Designing a minibinder against bacterial 6,7-dimethyl-8-ribityllumazine synthase

This site on 6,7-dimethyl-8-ribityllumazine synthase poses a problem of mixed chemistry. Acidic, basic and small nonpolar side chains sit close together on a helix flanked by polar loops, so a binder covering it has to compensate for the water it strips from charges of either sign.

Target sequence: MSEYRPEEGSFNTGKVRIAVIAARWNAEITDGLVEGAVRAFARHNIAGDAVDVFRVPGAFELPLASQRAARTGRYDAVVALGCVIRGDTPHFDYVCSETTRGIGHVSLTEDLPVAFGLLTTDNLQQSLDRSGDSHENKGEEAALTILELLTVFKQIQGAD

Starting binder, 89 residues: SLRYPSDLSEKDRRALLELAREAIRYFEALGFTAEMYVSPEYISVVFKRKDENMVVIAYRKQGDYYKIARDILVNGEWSRFVKRIKVEN

Computed backbone of the complex, before any changes:
Amino acid sequence: MSEYRPEEGSFNTGKVRIAVIAARWNAEITDGLVEGAVRAFARHNIAGDAVDVFRVPGAFELPLASQRAARTGRYDAVVALGCVIRGDTPHFDYVCSETTRGIGHVSLTEDLPVAFGLLTTDNLQQSLDRSGDSHENKGEEAALTILELLTVFKQIQGAD
Amino acid sequence: SLRYPSDLSEKDRRALLELAREAIRYFEALGFTAEMYVSPEYISVVFKRKDENMVVIAYRKQGDYYKIARDILVNGEWSRFVKRIKVEN
Repeated sequence: MSEYRPEEGSFNTGKVRIAVIAARWNAEITDGLVEGAVRAFARHNIAGDAVDVFRVPGAFELPLASQRAARTGRYDAVVALGCVIRGDTPHFDYVCSETTRGIGHVSLTEDLPVAFGLLTTDNLQQSLDRSGDSHENKGEEAALTILELLTVFKQIQGAD
Repeated sequence: SLRYPSDLSEKDRRALLELAREAIRYFEALGFTAEMYVSPEYISVVFKRKDENMVVIAYRKQGDYYKIARDILVNGEWSRFVKRIKVEN
């Protein structure tokens, strides 16, 4: 059960606002992740002013930016998008693990879904394969995960 | 405000808007209602029709190409089509 892509069915989120926060580092990859996420949201009628896109320098800045977005009270969810390729830094494993831990920490402490769309890969081609036009786009997966979670949260709350 | 390399130049934004307007004329003639969204990095158009068929198109610059990515809903099933047009000049 290593990778999971949610089935793209009908989601019942109600009216929501989403913050998409994307790293600038490895822009060709992260631009594809943003496109995948935005298209996935638009397919489910979450578009225009319902989705704000913000940029940060790199993956390491994703947790704090996500926390700031959560603390505004304007968003029902955050999608954090980034790409770290082995060789970008001699501390690859540390950057990946601390970013992952930071995102998890923000989601629990702010009680807000933060979808994790960080590509951590051994080479550029692996990142291109997951940021392009296919259903394997990690940004698309992260967006669909948020829609599924928001639907489940409404069920947990007993709304609809 | 802070500018990013992914921001569309004025020239590129105008070119992509022209492509979006062509798509709007085409799909409106087929009975769709269009809503266009313009951001610093891309243009998106959502087409809806009363039979619940839907088209979503994203326009952006990818290297030396304009990328036009379409998601099309027909009878409950999504299909995707991508076209790349080389940027002139």

All structures and binding effects here were computed, and confirming them would take experiments. Mutations always refer to the binder, and each variant was compared with its parent, the best design up to that point.

1. Here K48R/R80G/R84L was examined, and predicted binding was greatly diminished. In the parent, Lys48 hydrogen-bonded to target Asn45, while Arg80 and Arg84 on strand 5 paired with target Glu140 and Asp133, respectively. The variant could not be placed reliably on the target, so the loss could not be traced to any one mutation.

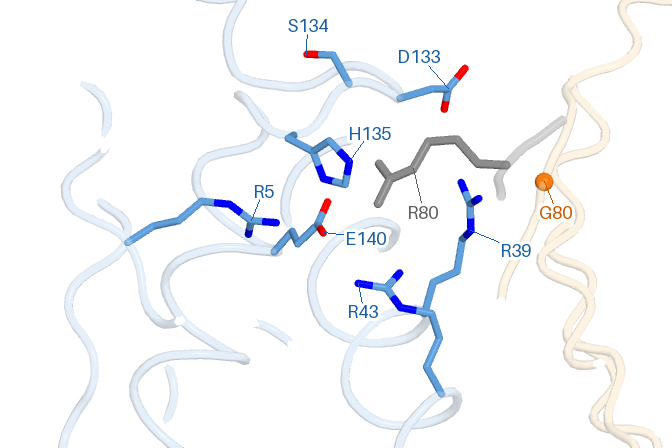
R80G is shown near target Arg39, Arg43 and Glu140, with the old side chain gray, the new residue orange and the target blue. Here and below, any dashes link polar atoms that lie close in one sampled model; a bond that most other predictions lack is treated as absent in the text.

2. With Y37H/K61R/A69V applied, binding was expected to fall sharply. Tyr37 had rested against target Ala47 and Gly48, Ala69 had touched target Arg39, and Lys61 had no lasting partner. No dependable binding geometry emerged, which left the cause open.

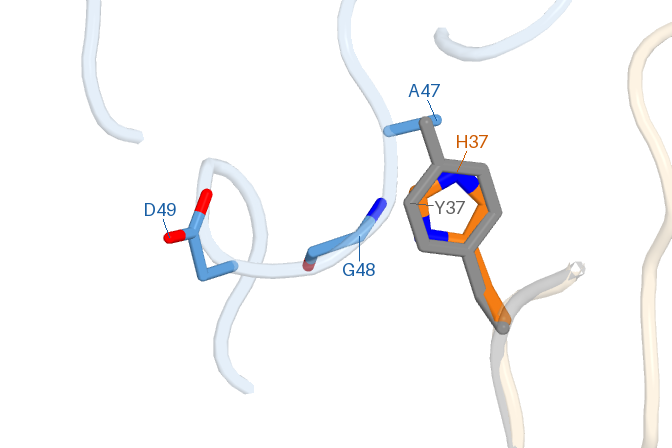
Y37H, overlaid on the parent's pose, is shown with target Ala47, Gly48 and Asp49.

3. The computed verdict on S44L was greatly improved binding. Ser44 on strand 2 had made no persistent contact, whereas leucine reached target Ala42. Covering that methyl group with a nonpolar side chain probably explained the gain, which came although Arg80 lost its hydrogen bond to the backbone of target Ser134. This variant became the parent.

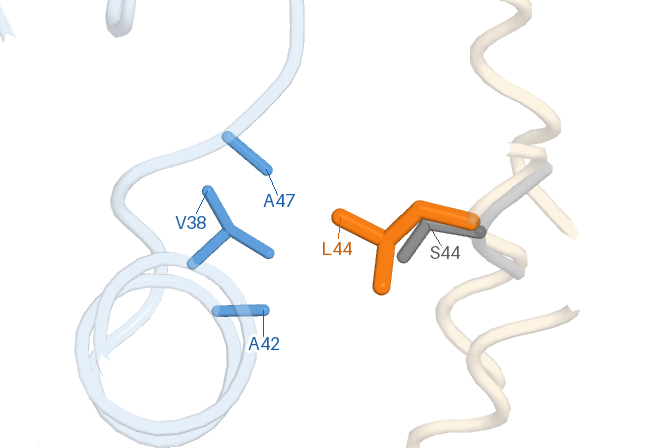
S44L is shown with target Val38, Ala42 and Ala47.

4. Modelled binding strength for E41K/Y42N/A69G was far lower than for the parent. The loop residue Glu41 had formed a salt bridge with target Arg55, and Tyr42 had covered target Val38, but neither replacement held a contact. Gly69 only grazed target Arg39. Any of these losses could have contributed.

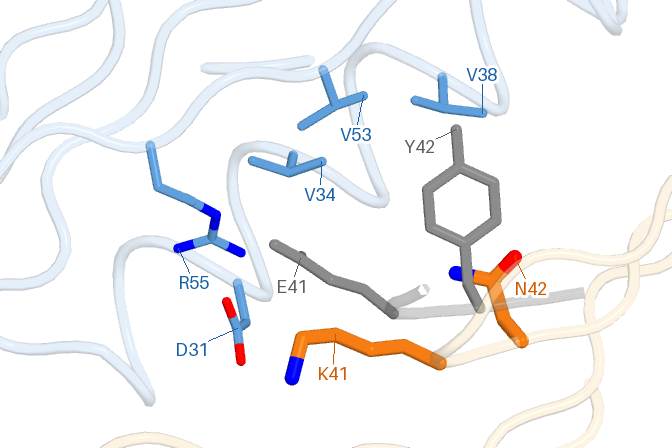
E41K/Y42N is shown with target Asp31, Val38 and Arg55.

5. Once K67Y was introduced, the design became a weaker binder in the prediction. Lys67 on strand 4 had formed salt bridges with target Glu35 and Asp133, while tyrosine found no stable partner. Arg84 also lost its pairing with target Asp133. The result suggested that a positive charge suited the space between these acids.

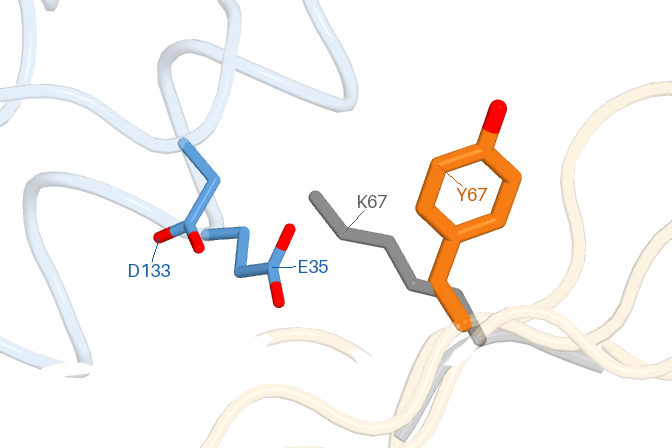
K67Y is shown with target Glu35 and Asp133.

6. When K67N was examined, computed binding was greatly diminished. Asparagine hydrogen-bonded to target Asp133 but did not engage target Glu35. A short, neutral amide was apparently a poor substitute for lysine's reach and charge, although the contacts did not explain why the penalty exceeded tyrosine's.

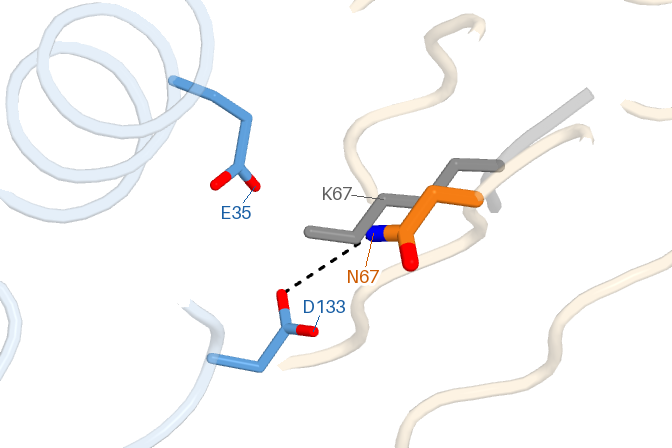
K67N is shown with target Glu35 and Asp133.

7. With Y4F/R60P/R80G applied, predicted binding dropped steeply, and no trustworthy complex was obtained. In the parent, Tyr4 touched target Arg24, Arg60 paired with target Glu35, and Arg80 engaged target His135 and Glu140. Proline lacks a backbone amide hydrogen and may have disturbed strand 3, but its effect was not isolated.

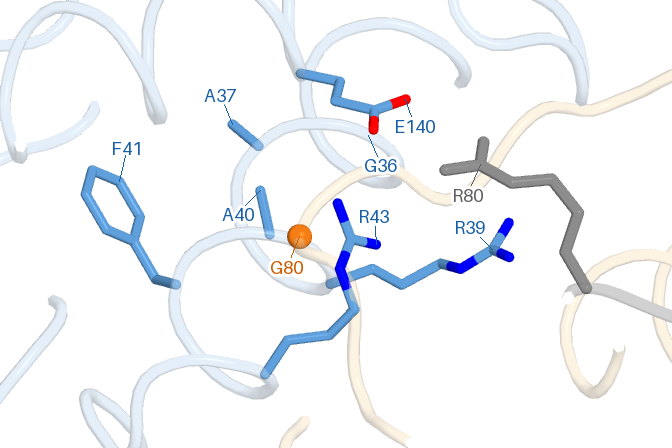
R80G, overlaid on the parent's pose, is shown with target Arg39, Arg43 and Glu140.

8. The modelled verdict on A69V was reduced binding. Valine on strand 4 lay against target Arg39, as alanine had, but nearby Lys67 stopped packing against target Glu35. The branched side chain may have crowded this charged cluster.

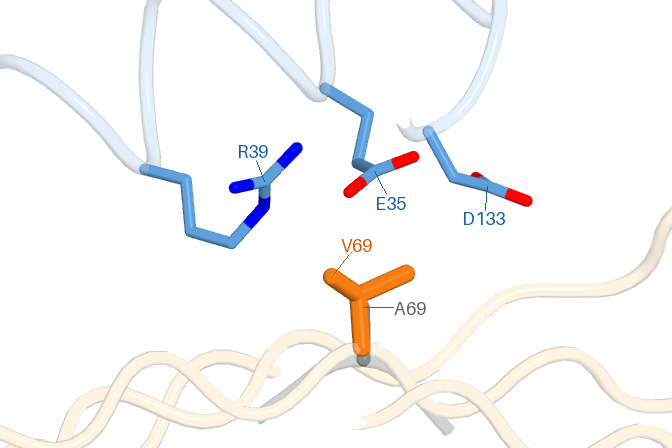
A69V is shown with target Glu35, Arg39 and Asp133.

9. Predicted binding strength for S39K/E52G/A58L was higher than for the parent. On strand 3, Ala58 had touched only target Arg39, whereas leucine spread across target Glu35, Val38 and Arg39. On strand 1, Lys39 reached target Gly48 and hydrogen-bonded to its backbone, which serine had not done. Position 52 had no regular contact before or after. Fuller packing and the new hydrogen bond were both plausible contributors, and all three mutations joined S44L in the new parent.

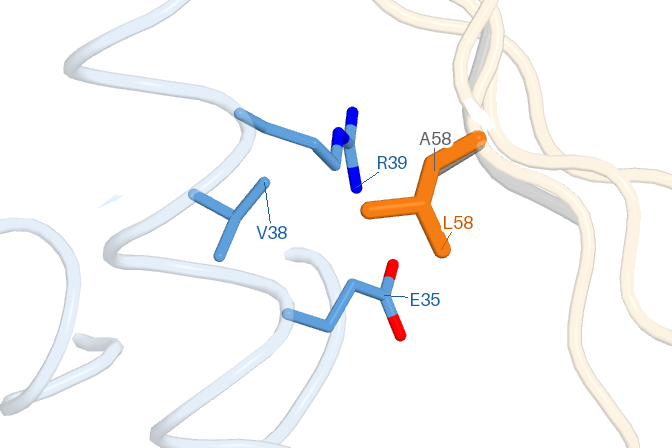
A58L is shown with target Glu35, Val38 and Arg39.

10. Once R60Y/R80Y/V82Y was introduced, the design was expected to bind more weakly. Tyr60 still touched target Glu35 but could not form arginine's salt bridge. Tyr80 traded polar contacts for packing against target Arg39 and Asp133, and Tyr82 stayed on target Asp133, as valine had. Losing the charge at position 60 was one possible cause.

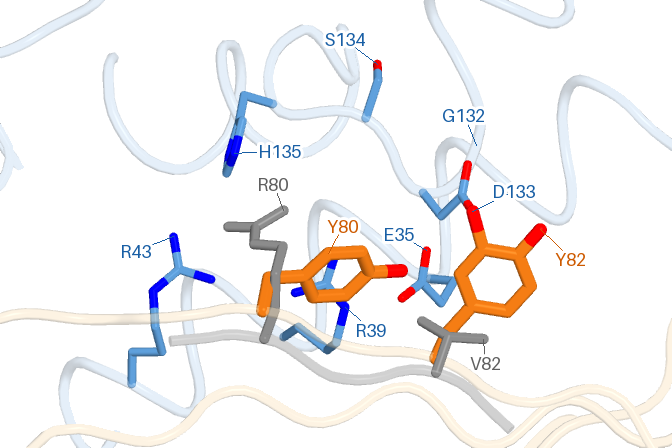
R80Y/V82Y is shown with target Arg39, Asp133 and His135.

11. Here L58K was examined, and modelled binding was diminished. Lysine touched the same target residues as leucine: Glu35, Val38 and Arg39. The difference probably lay in chemistry, since partly burying a positive charge beside a valine and an arginine tends to be costly.

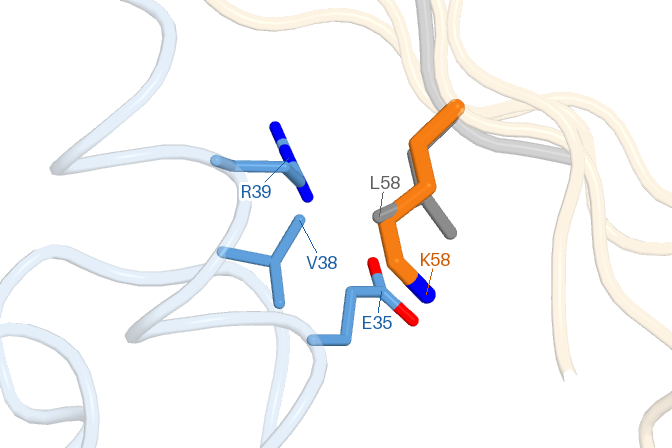
L58K is shown with target Glu35, Val38 and Arg39.

12. With A69L/R80E/V82L applied, computed binding was much reduced. Leu69 extended beyond target Arg39 to Glu35 and Asp133. Glu80 paired with target Arg39 but gave up the contacts with target His135 and Glu140, while Leu82 remained on target Asp133. Bulk at position 69 was a reasonable suspect given A69V, though the charge reversal could also have mattered.

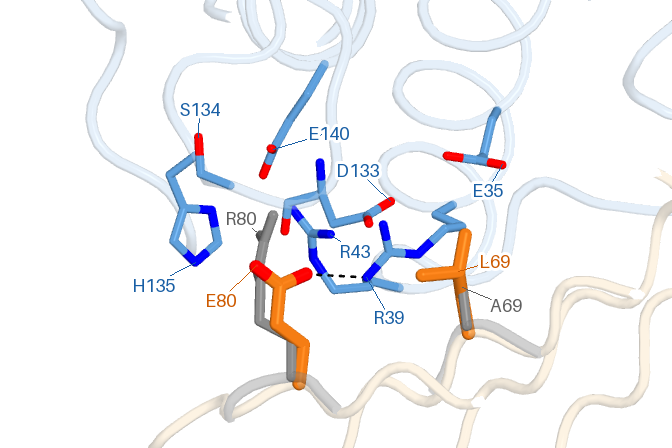
A69L/R80E is shown with target Glu35, Arg39, Asp133 and Glu140.

13. The predicted verdict on Y4V/Y37R/L58Y was essentially unchanged binding, and the parent was kept. Val4 lost the contact with target Arg24. Arg37 left target Ala47, stayed against target Gly48 and formed a salt bridge with target Asp49. Tyr58 covered the same residues as leucine. Either each mutation was tolerated, or gains and losses cancelled.

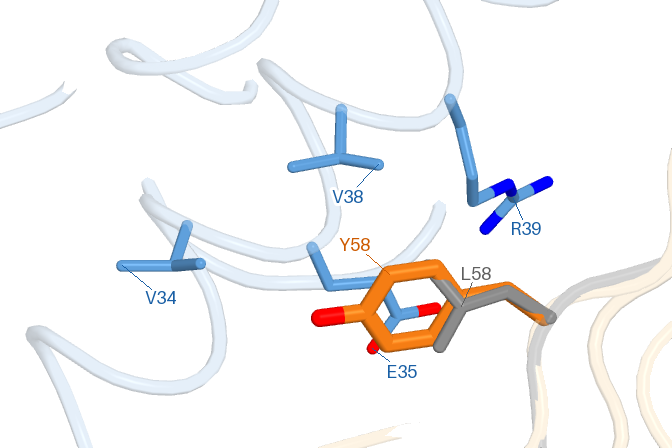
L58Y is shown with target Val34, Glu35, Val38 and Arg39.

14. Computed binding strength for Y4I/K67H/R80V was lower than for the parent. Ile4 and Val80 merely brushed the target, and His67 offered a hydrogen bond to target Asp133 in place of lysine's salt bridges. Histidine is mostly neutral, so the decline fitted the other replacements of Lys67, without being attributable to that position alone.

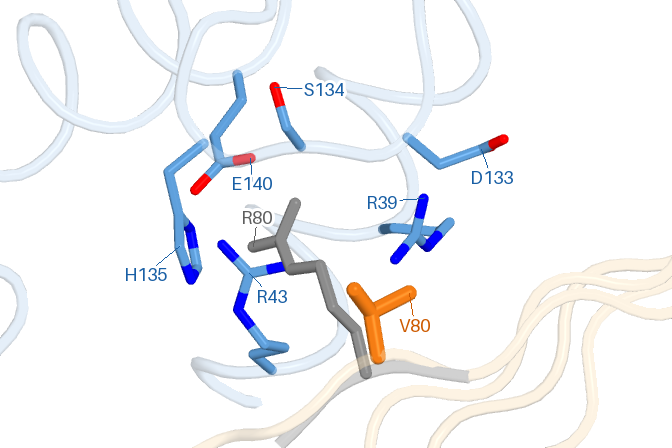
R80V is shown with target Arg39, Asp133 and Glu140.

15. Once R80L was introduced, the design was predicted to bind neither more tightly nor more weakly, and the parent was kept. Arg80 had paired with target Glu140 and hydrogen-bonded to target Asp133 and His135, but it also sat near the positive charges of target Arg39 and Arg43. Leucine simply lay against target Arg39 and Asp133. New packing and relief from repulsion may have offset the lost polar contacts.

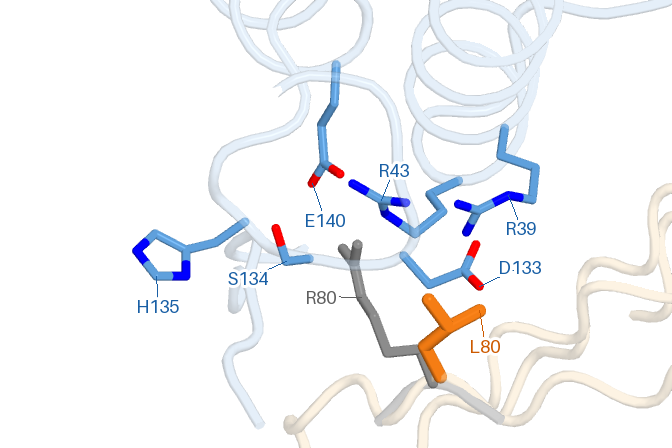
R80L is shown with target Arg39, Arg43, Asp133 and Glu140.

The best design overall was variant 9, carrying S39K/S44L/E52G/A58L. It ranked far above the start in predicted binding, and its interface was modelled with confidence.

Final sequence: SLRYPSDLSEKDRRALLELAREAIRYFEALGFTAEMYVKPEYILVVFKRKDGNMVVILYRKQGDYYKIARDILVNGEWSRFVKRIKVEN

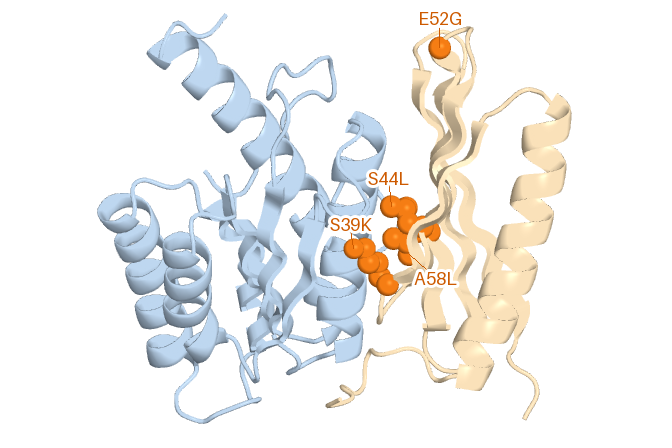
The whole final complex is shown with the target pale blue, the binder pale orange and the side chains that differ from the start as orange spheres.

Taken together, the predictions favored nonpolar packing against the target helix, with complementary charges around it. The clearest preference was for leucine at binder position 44, over target Ala42. Position 58, over target Val38, appeared to suit a sizeable uncharged side chain: leucine beat lysine, and tyrosine was tolerated alongside other mutations. Position 67 favored lysine between target Glu35 and Asp133, and position 69 favored a small alanine against target Arg39.

Keeping binder Glu41, Tyr42 and Arg60 was also consistent with the predictions, as was adding Lys39, although these were only changed in combination. Position 80 accepted either arginine or leucine, despite arginine's extensive polar contacts. The changes the predictions most clearly argued against were a neutral residue at 67, a positive charge at 58 and extra bulk at 69.